# Reading a nanobody against a phage connector protein, edit by edit

Our target is a gp6-like head-tail connector protein of phage type, from Eubacteriales; the sequence may be only one domain of it. Our binder is a nanobody, a single antibody domain that reaches its target mostly through three loops, CDR1 to CDR3. Everything here, structures and binding outcomes alike, is computed, and nothing has been measured.

Target sequence: MRTIKELEDLLDWTNNEEYQDLMRRKRIYLSAPDIDTYTELQALALAIYSDAKFAFSCNDITLEELHSVQEHILSGLWRYHE

Starting nanobody: EVQLVESGGGLVQPGGSLRLSCTTSTSLFSLMVLGWYRQAPGKQRELVASIASSGRTRYADSMKGRFTISRDNARNTVFLEMNNLTTEDTAVYYCNALGIGRGGEILEYWGQGTQVTVSS

Residues are counted straight along each chain. In the computed pose, the binder lies across target helices. Binder V33 and I100 pack on target L46, with V33 also reaching S50 and I100 reaching Q42. I106 covers Y49, Q70 and L74, L98 sits on Y49, and A52 rests on A47. L31 packs on T39, and framework L47 packs on F54. Charges frame this greasy middle: binder R56 pairs with target E18 and D51, R58 pairs with D51 and packs on F54, and E108 pairs with K53.

Each variant below is compared with the parent sequence, the best design so far. As each edit appears, try predicting its fate.

## CDR3 and its charged neighbors

We begin in CDR3 with G103E. The parent glycine only grazes target W78. The variant performs about the same in silico, so the parent sequence stays. The new glutamate forms a modelled salt bridge with target R79, a sensible pairing of opposite charges, but the contacts don't say why it brings no predicted gain.

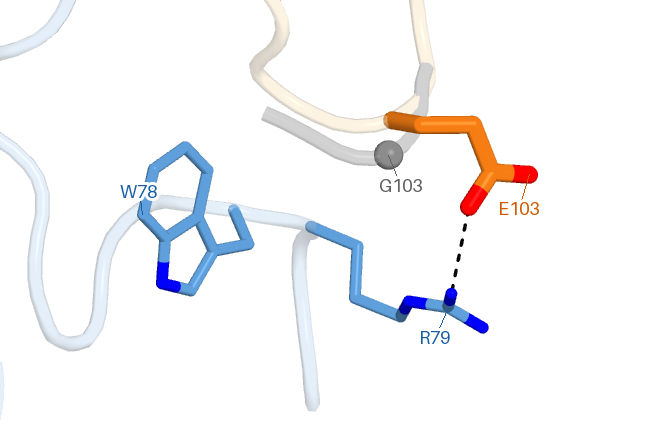
Close-up of G103E, with the old side chain gray, the new one orange and target residues W78 and R79 blue. Dashes in these pictures mark polar contacts in a single prediction; the text goes by what most predictions agree on, which may be fewer bonds.

Next come three edits together: V33S in CDR1, R56K in CDR2 and I106W in CDR3. V33 packs on target L46 and S50, R56 pairs with E18 and D51, and I106 covers Y49, Q70 and L74. This variant is far less likely to bind, by the model, and the parent sequence stays. The model finds no reliable placement, so there are no new contacts to read. Serine's loss of greasy surface and tryptophan's bulk are both plausible causes, but the edits can't be separated.

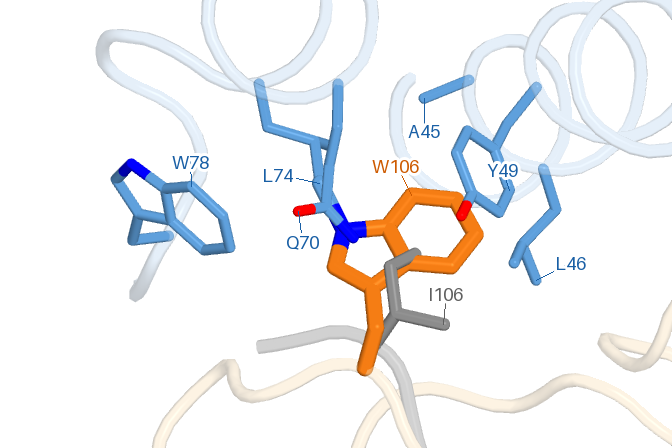
Close-up of I106W, with target residues A45, L46, Y49, Q70, L74 and W78.

Another trio: R56I in CDR2, with R102Y and E108R in CDR3. R56 holds its two acidic partners, R102 has no lasting contact, and E108 pairs with target K53. In silico, the variant underperforms by a wide margin; we keep the parent sequence. Again the pose is too uncertain to interpret. Charge offers a likely reason: isoleucine can't pair with E18 or D51, and R108 would place positive near positive K53.

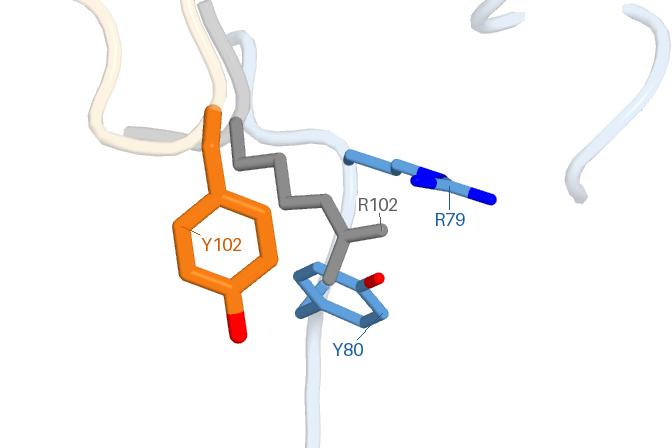
Close-up of R102Y, the variant laid onto the earlier design's pose, with target residues R79 and Y80.

Now a single edit, L98A in CDR3, where the leucine packs on target Y49. The variant is less likely to bind, by the model, and isn't carried forward. Its placement is also unsettled, so no replacement contacts can be named. Alanine is smaller and probably gives up nonpolar cover over Y49.

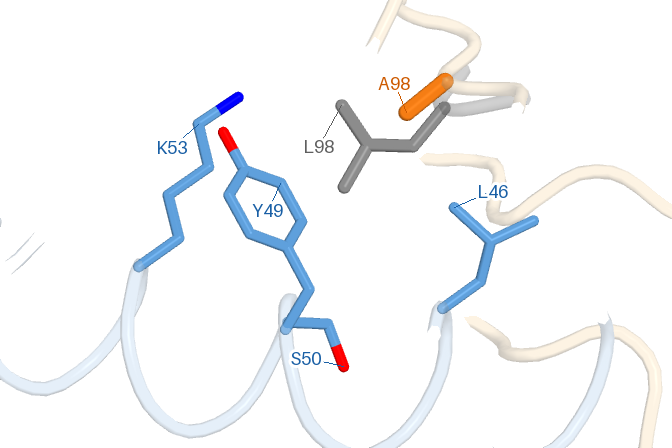
Close-up of L98A, with target residues L46, Y49, S50 and K53.

## CDR2 over the A47 helix

We move to CDR2 and A52V. The parent alanine packs on target A47, small against small. This variant outperforms the parent sequence in silico and takes its place. V52 stays on A47, and R58 now also packs on D51. The likely reason is size: valine offers more nonpolar surface to the alanine.

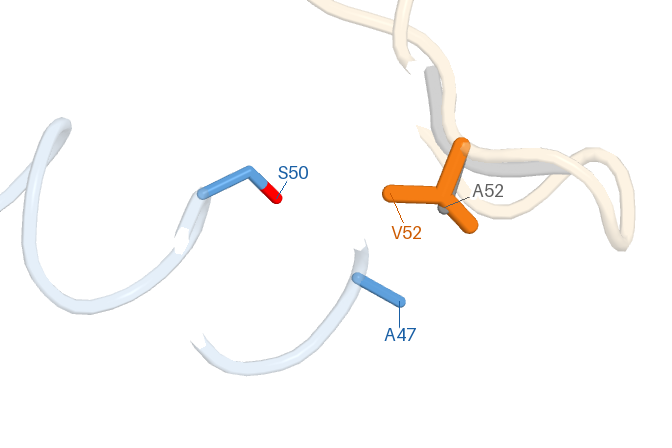
Close-up of A52V, with target residues A47 and S50.

## CDR3 from Y38 to W78

With V52 in the parent sequence, we return to CDR3 for L98D, G101T and G104N together. L98 packs on target Y49 and K53, G101 grazes Y38, and G104 grazes L74 and W78. The outcome is level with the parent sequence, which stays. Yet the contacts change a good deal: D98 pairs with K53, the backbone of T101 hydrogen-bonds to Q42, and N104 hydrogen-bonds to Y38 and Q42 while packing on Y38 and L77. Perhaps the new polar contacts offset the lost leucine, but three joint edits can't prove it.

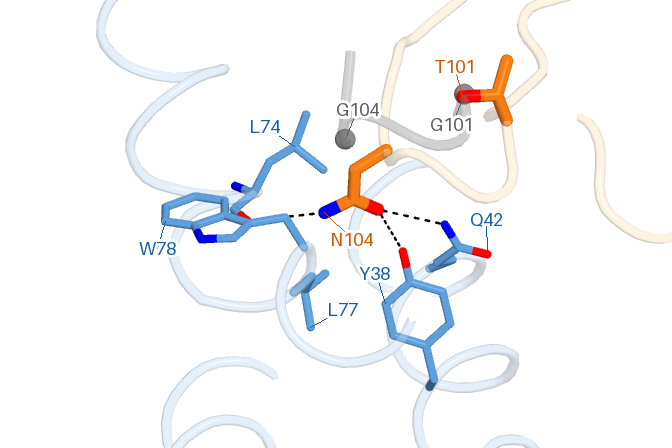
Close-up of G104N and G101T, with target residues Y38, Q42, L74, L77 and W78.

What does G104N do alone? The glycine it replaces only grazes target L74 and W78. On its own, the edit leaves predicted binding about where it was, and the parent sequence stays. N104 now packs on L74, L77 and W78, without the hydrogen bonds seen in the trio, while R58 loses its packing on D51. Asparagine is polar and these neighbors are largely nonpolar, which may be why the added contact counts for little.

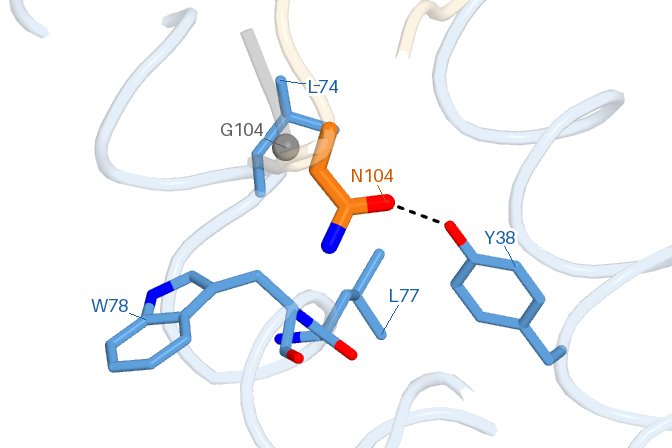
Close-up of G104N, with target residues Y38, L74, L77 and W78.

## The greasy center around L46

Three edits now meet near target L46: V33I in CDR1, with G99A and I100Y in CDR3. V33 packs on L46 and S50, G99 grazes L46, and I100 packs on Q42 and L46. By the model, this variant is less likely to bind, and the parent sequence stays. I33 and A99 keep the old contacts. Y100 adds packing on L74, and its side chain hydrogen-bonds to the backbone of Q42 and L46. L98 gains S50 and I106 gains L46, but L31 lets go of T39. On contacts alone this looks richer, so they don't explain the result, and no single edit can be blamed.

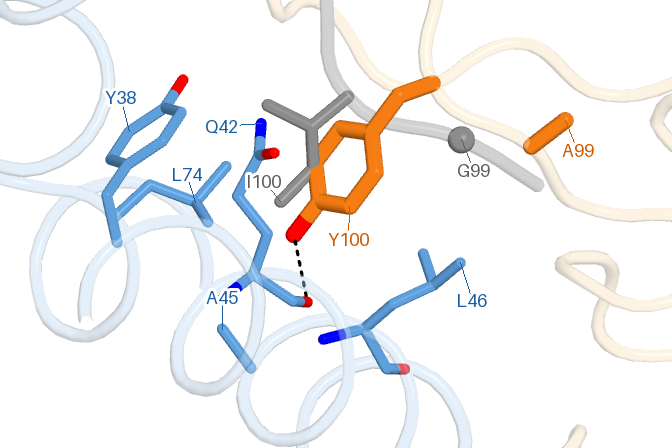
Close-up of I100Y and G99A, with target residues Y38, Q42, A45, L46 and L74.

Stay with CDR1 for M32E. The methionine only grazes target L46. The variant does far worse in silico, and the parent sequence stands. E32 packs on A43 and L46, so contact has actually grown there, and I106 also reaches L46; L31, however, loses T39. The probable cost is a charge pressed against nonpolar side chains with no opposite charge to meet it.

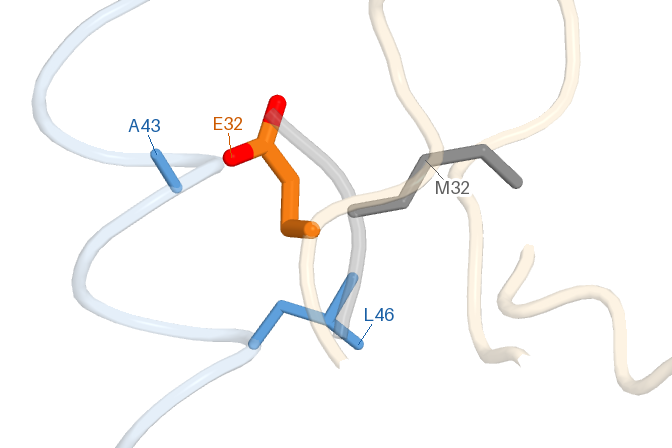
Close-up of M32E, with target residues A43 and L46.

## The CDR3 tip by W78

Here is G103E once more, this time beside V52. G103 again only grazes target W78. The result is much the same as the parent sequence, which remains in place. E103 still just grazes W78, and in this pose no salt bridge with R79 appears. With so little contact before or after, a small effect is unsurprising.

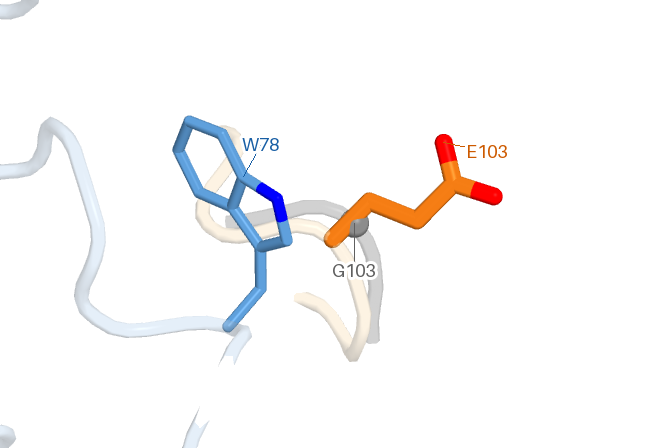
Close-up of G103E, with target residue W78.

One position back is R102S. The arginine lightly touches target W78 and H81. Swapping it makes no real difference to predicted binding, so the parent sequence holds. S102 grazes the same two residues, though R58 no longer packs on D51. The arginine has no acidic partner here, so its charge probably does little.

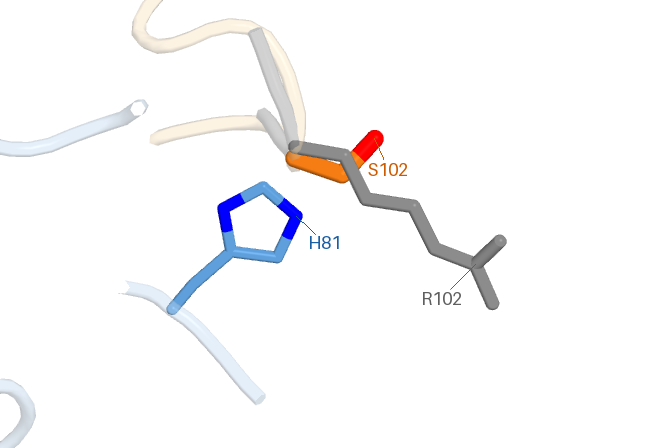
Close-up of R102S, with target residue H81.

## The acidic corner and the Y49 pocket

Back in CDR2, V52G, R56N and R58K arrive together. V52 packs on target A47; R56 packs on E18 and pairs with E18 and D51; R58 pairs with D51 and packs on D51 and F54. The variant is much less likely to bind, by the model, and the parent sequence stays. G52 has no lasting contact, N56 only grazes E18, and L31 loses T39. K58, though, keeps every contact of the arginine. The likely losses are therefore the valine's surface and the charge at 56, in unknown proportion.

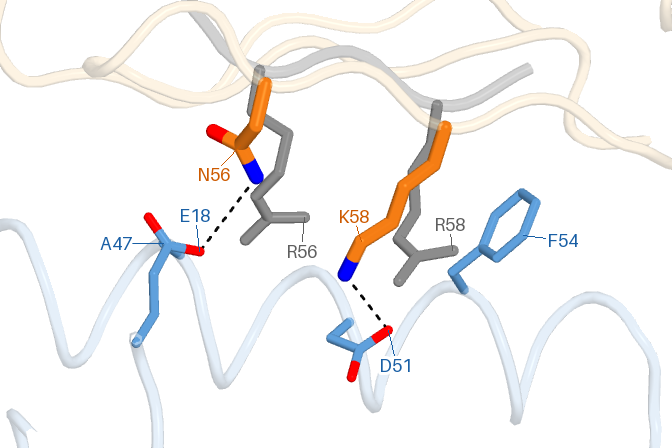
Close-up of R58K and R56N, with target residues E18, A47, D51 and F54.

The next variant joins R56Q in CDR2 to G103L and I106L in CDR3. R56 makes its double pairing with target E18 and D51, G103 grazes W78, and I106 packs on Y49, Q70 and L74. It underperforms the parent sequence in silico and is set aside. L106 keeps all three contacts and L103 still grazes W78, but Q56 merely brushes E18, and L31 loses T39. Glutamine is uncharged, so the missing salt bridges are a reasonable suspect, though not an isolated one.

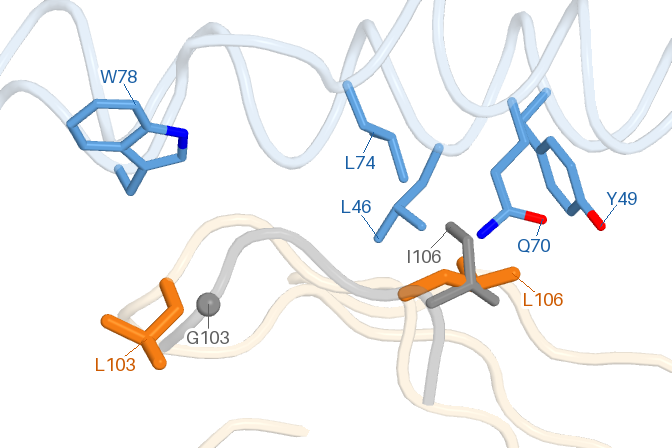
Close-up of I106L and G103L, with target residues L46, Y49, Q70, L74 and W78.

## Aromatics in CDR2 and CDR3

Now Y59F in CDR2 comes with I100Y and I106Y in CDR3. Y59 grazes target F54, I100 packs on Q42 and L46, and I106 packs on Y49, Q70 and L74. Together they outperform in silico, and this variant becomes the parent sequence. F59 still grazes F54. Y100 now spans Q42, L46, L74 and L77, and its side chain hydrogen-bonds to the backbone of L74. Y106 adds L46 to its old partners, and L98 gains S50. Broad aromatic rings that also tolerate polar neighbors plausibly suit this surface, but credit belongs to the set.

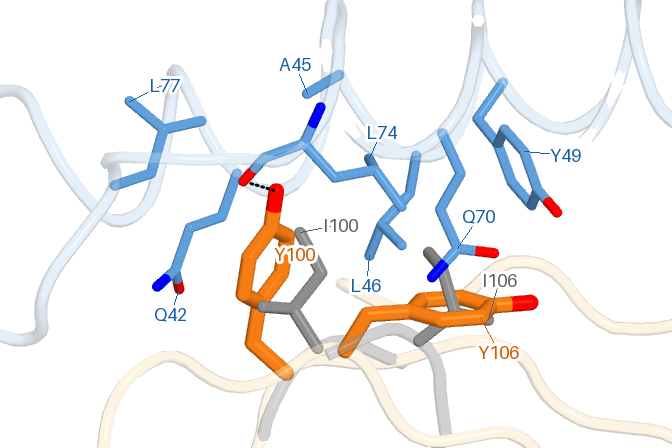
Close-up of I100Y and I106Y, with target residues Q42, A45, L46, Y49, Q70, L74 and L77.

On this new background, take R58Y in CDR2. R58 pairs with target D51 and packs on F54. The variant is far less likely to bind, by the model, so the parent sequence is kept. The whole pose shifts, and Y58 packs on F54, A55, C58 and D60. Tyrosine can cover F54 but carries no positive charge for D51, which probably matters.

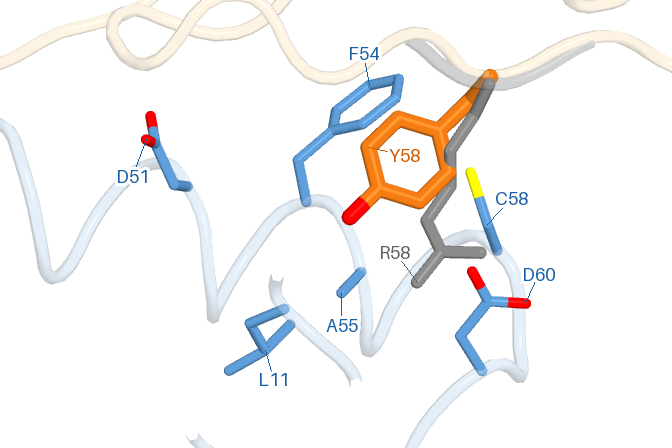
Close-up of R58Y, the old binder laid onto the new pose, with target residues L11, D51, F54, A55, C58 and D60.

Both CDR2 arginines change in the next variant, R56K with R58S, alongside G99S in CDR3. R56 pairs with target E18 and D51, R58 pairs with D51 and packs on F54, and G99 grazes L46. Predicted binding falls steeply, and the parent sequence stays. No trustworthy placement emerges. Serine at 58 removes both charge and bulk, a likely contributor, though the three edits remain entangled.

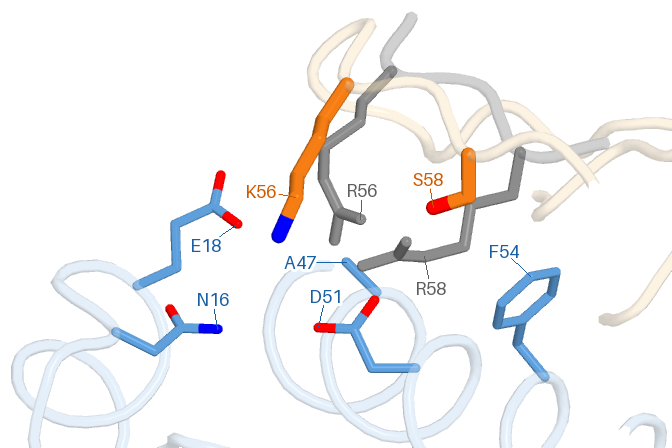
Close-up of R56K and R58S, with target residues N16, E18, A47, D51 and F54.

Then a single edit in CDR3, Y106Q. The tyrosine packs on target L46, Y49, Q70 and L74. The variant is far less likely to bind, by the model, and the parent sequence stands. Q106 keeps its packing on Y49 and gains a hydrogen bond to Q70, but loses L46 and L74. One polar contact probably can't repay the lost aromatic, nonpolar cover.

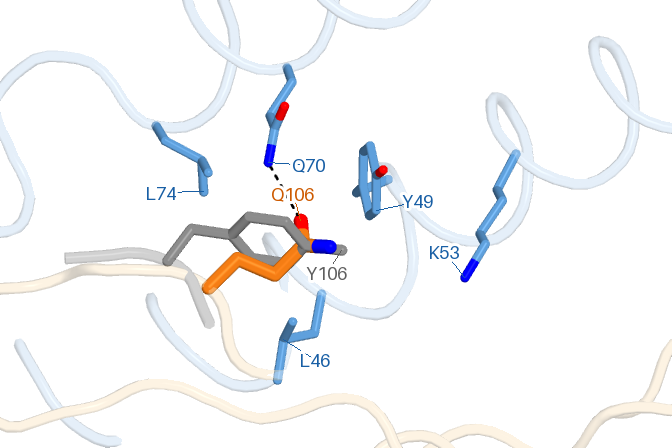
Close-up of Y106Q, with target residues L46, Y49, K53, Q70 and L74.

The best design overall is thus the parent sequence carrying A52V, Y59F, I100Y and I106Y, predicted to be a far better binder than the starting nanobody.

Final nanobody: EVQLVESGGGLVQPGGSLRLSCTTSTSLFSLMVLGWYRQAPGKQRELVASIVSSGRTRFADSMKGRFTISRDNARNTVFLEMNNLTTEDTAVYYCNALGYGRGGEYLEYWGQGTQVTVSS

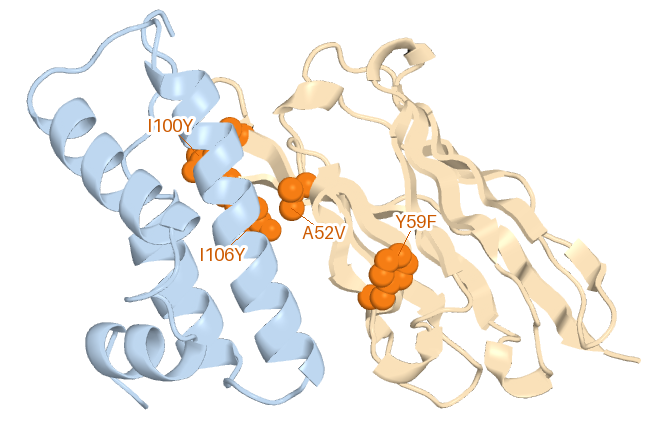
The whole final complex, target pale blue and binder pale orange, with the side chains that differ from the start as orange spheres.

## What this target wants from a binder

The predictions favor a greasy, partly aromatic center with charges at its rim. Position 106 should be large and nonpolar or aromatic: tyrosine does well within its set, and glutamine alone is costly. Tyrosine at 100 is less certain, since it appears in one variant that gains and one that loses. At 52, valine beats alanine against target A47.

Keep a positive charge at 58 facing D51; losing it alone is predicted to be very harmful. Arginine at 56, facing E18 and D51, looks valuable too, since every variant that changes it does worse, but always with other edits alongside. E108 suits K53, though its reversal was never tested alone.

At 98, leucine is favored over alanine, while aspartate held level only in company. Avoid a negative charge at 32, beside A43 and L46. Positions 102, 103 and 104, near W78, appear forgiving: the single edits there change little, so the predictions favor spending effort elsewhere.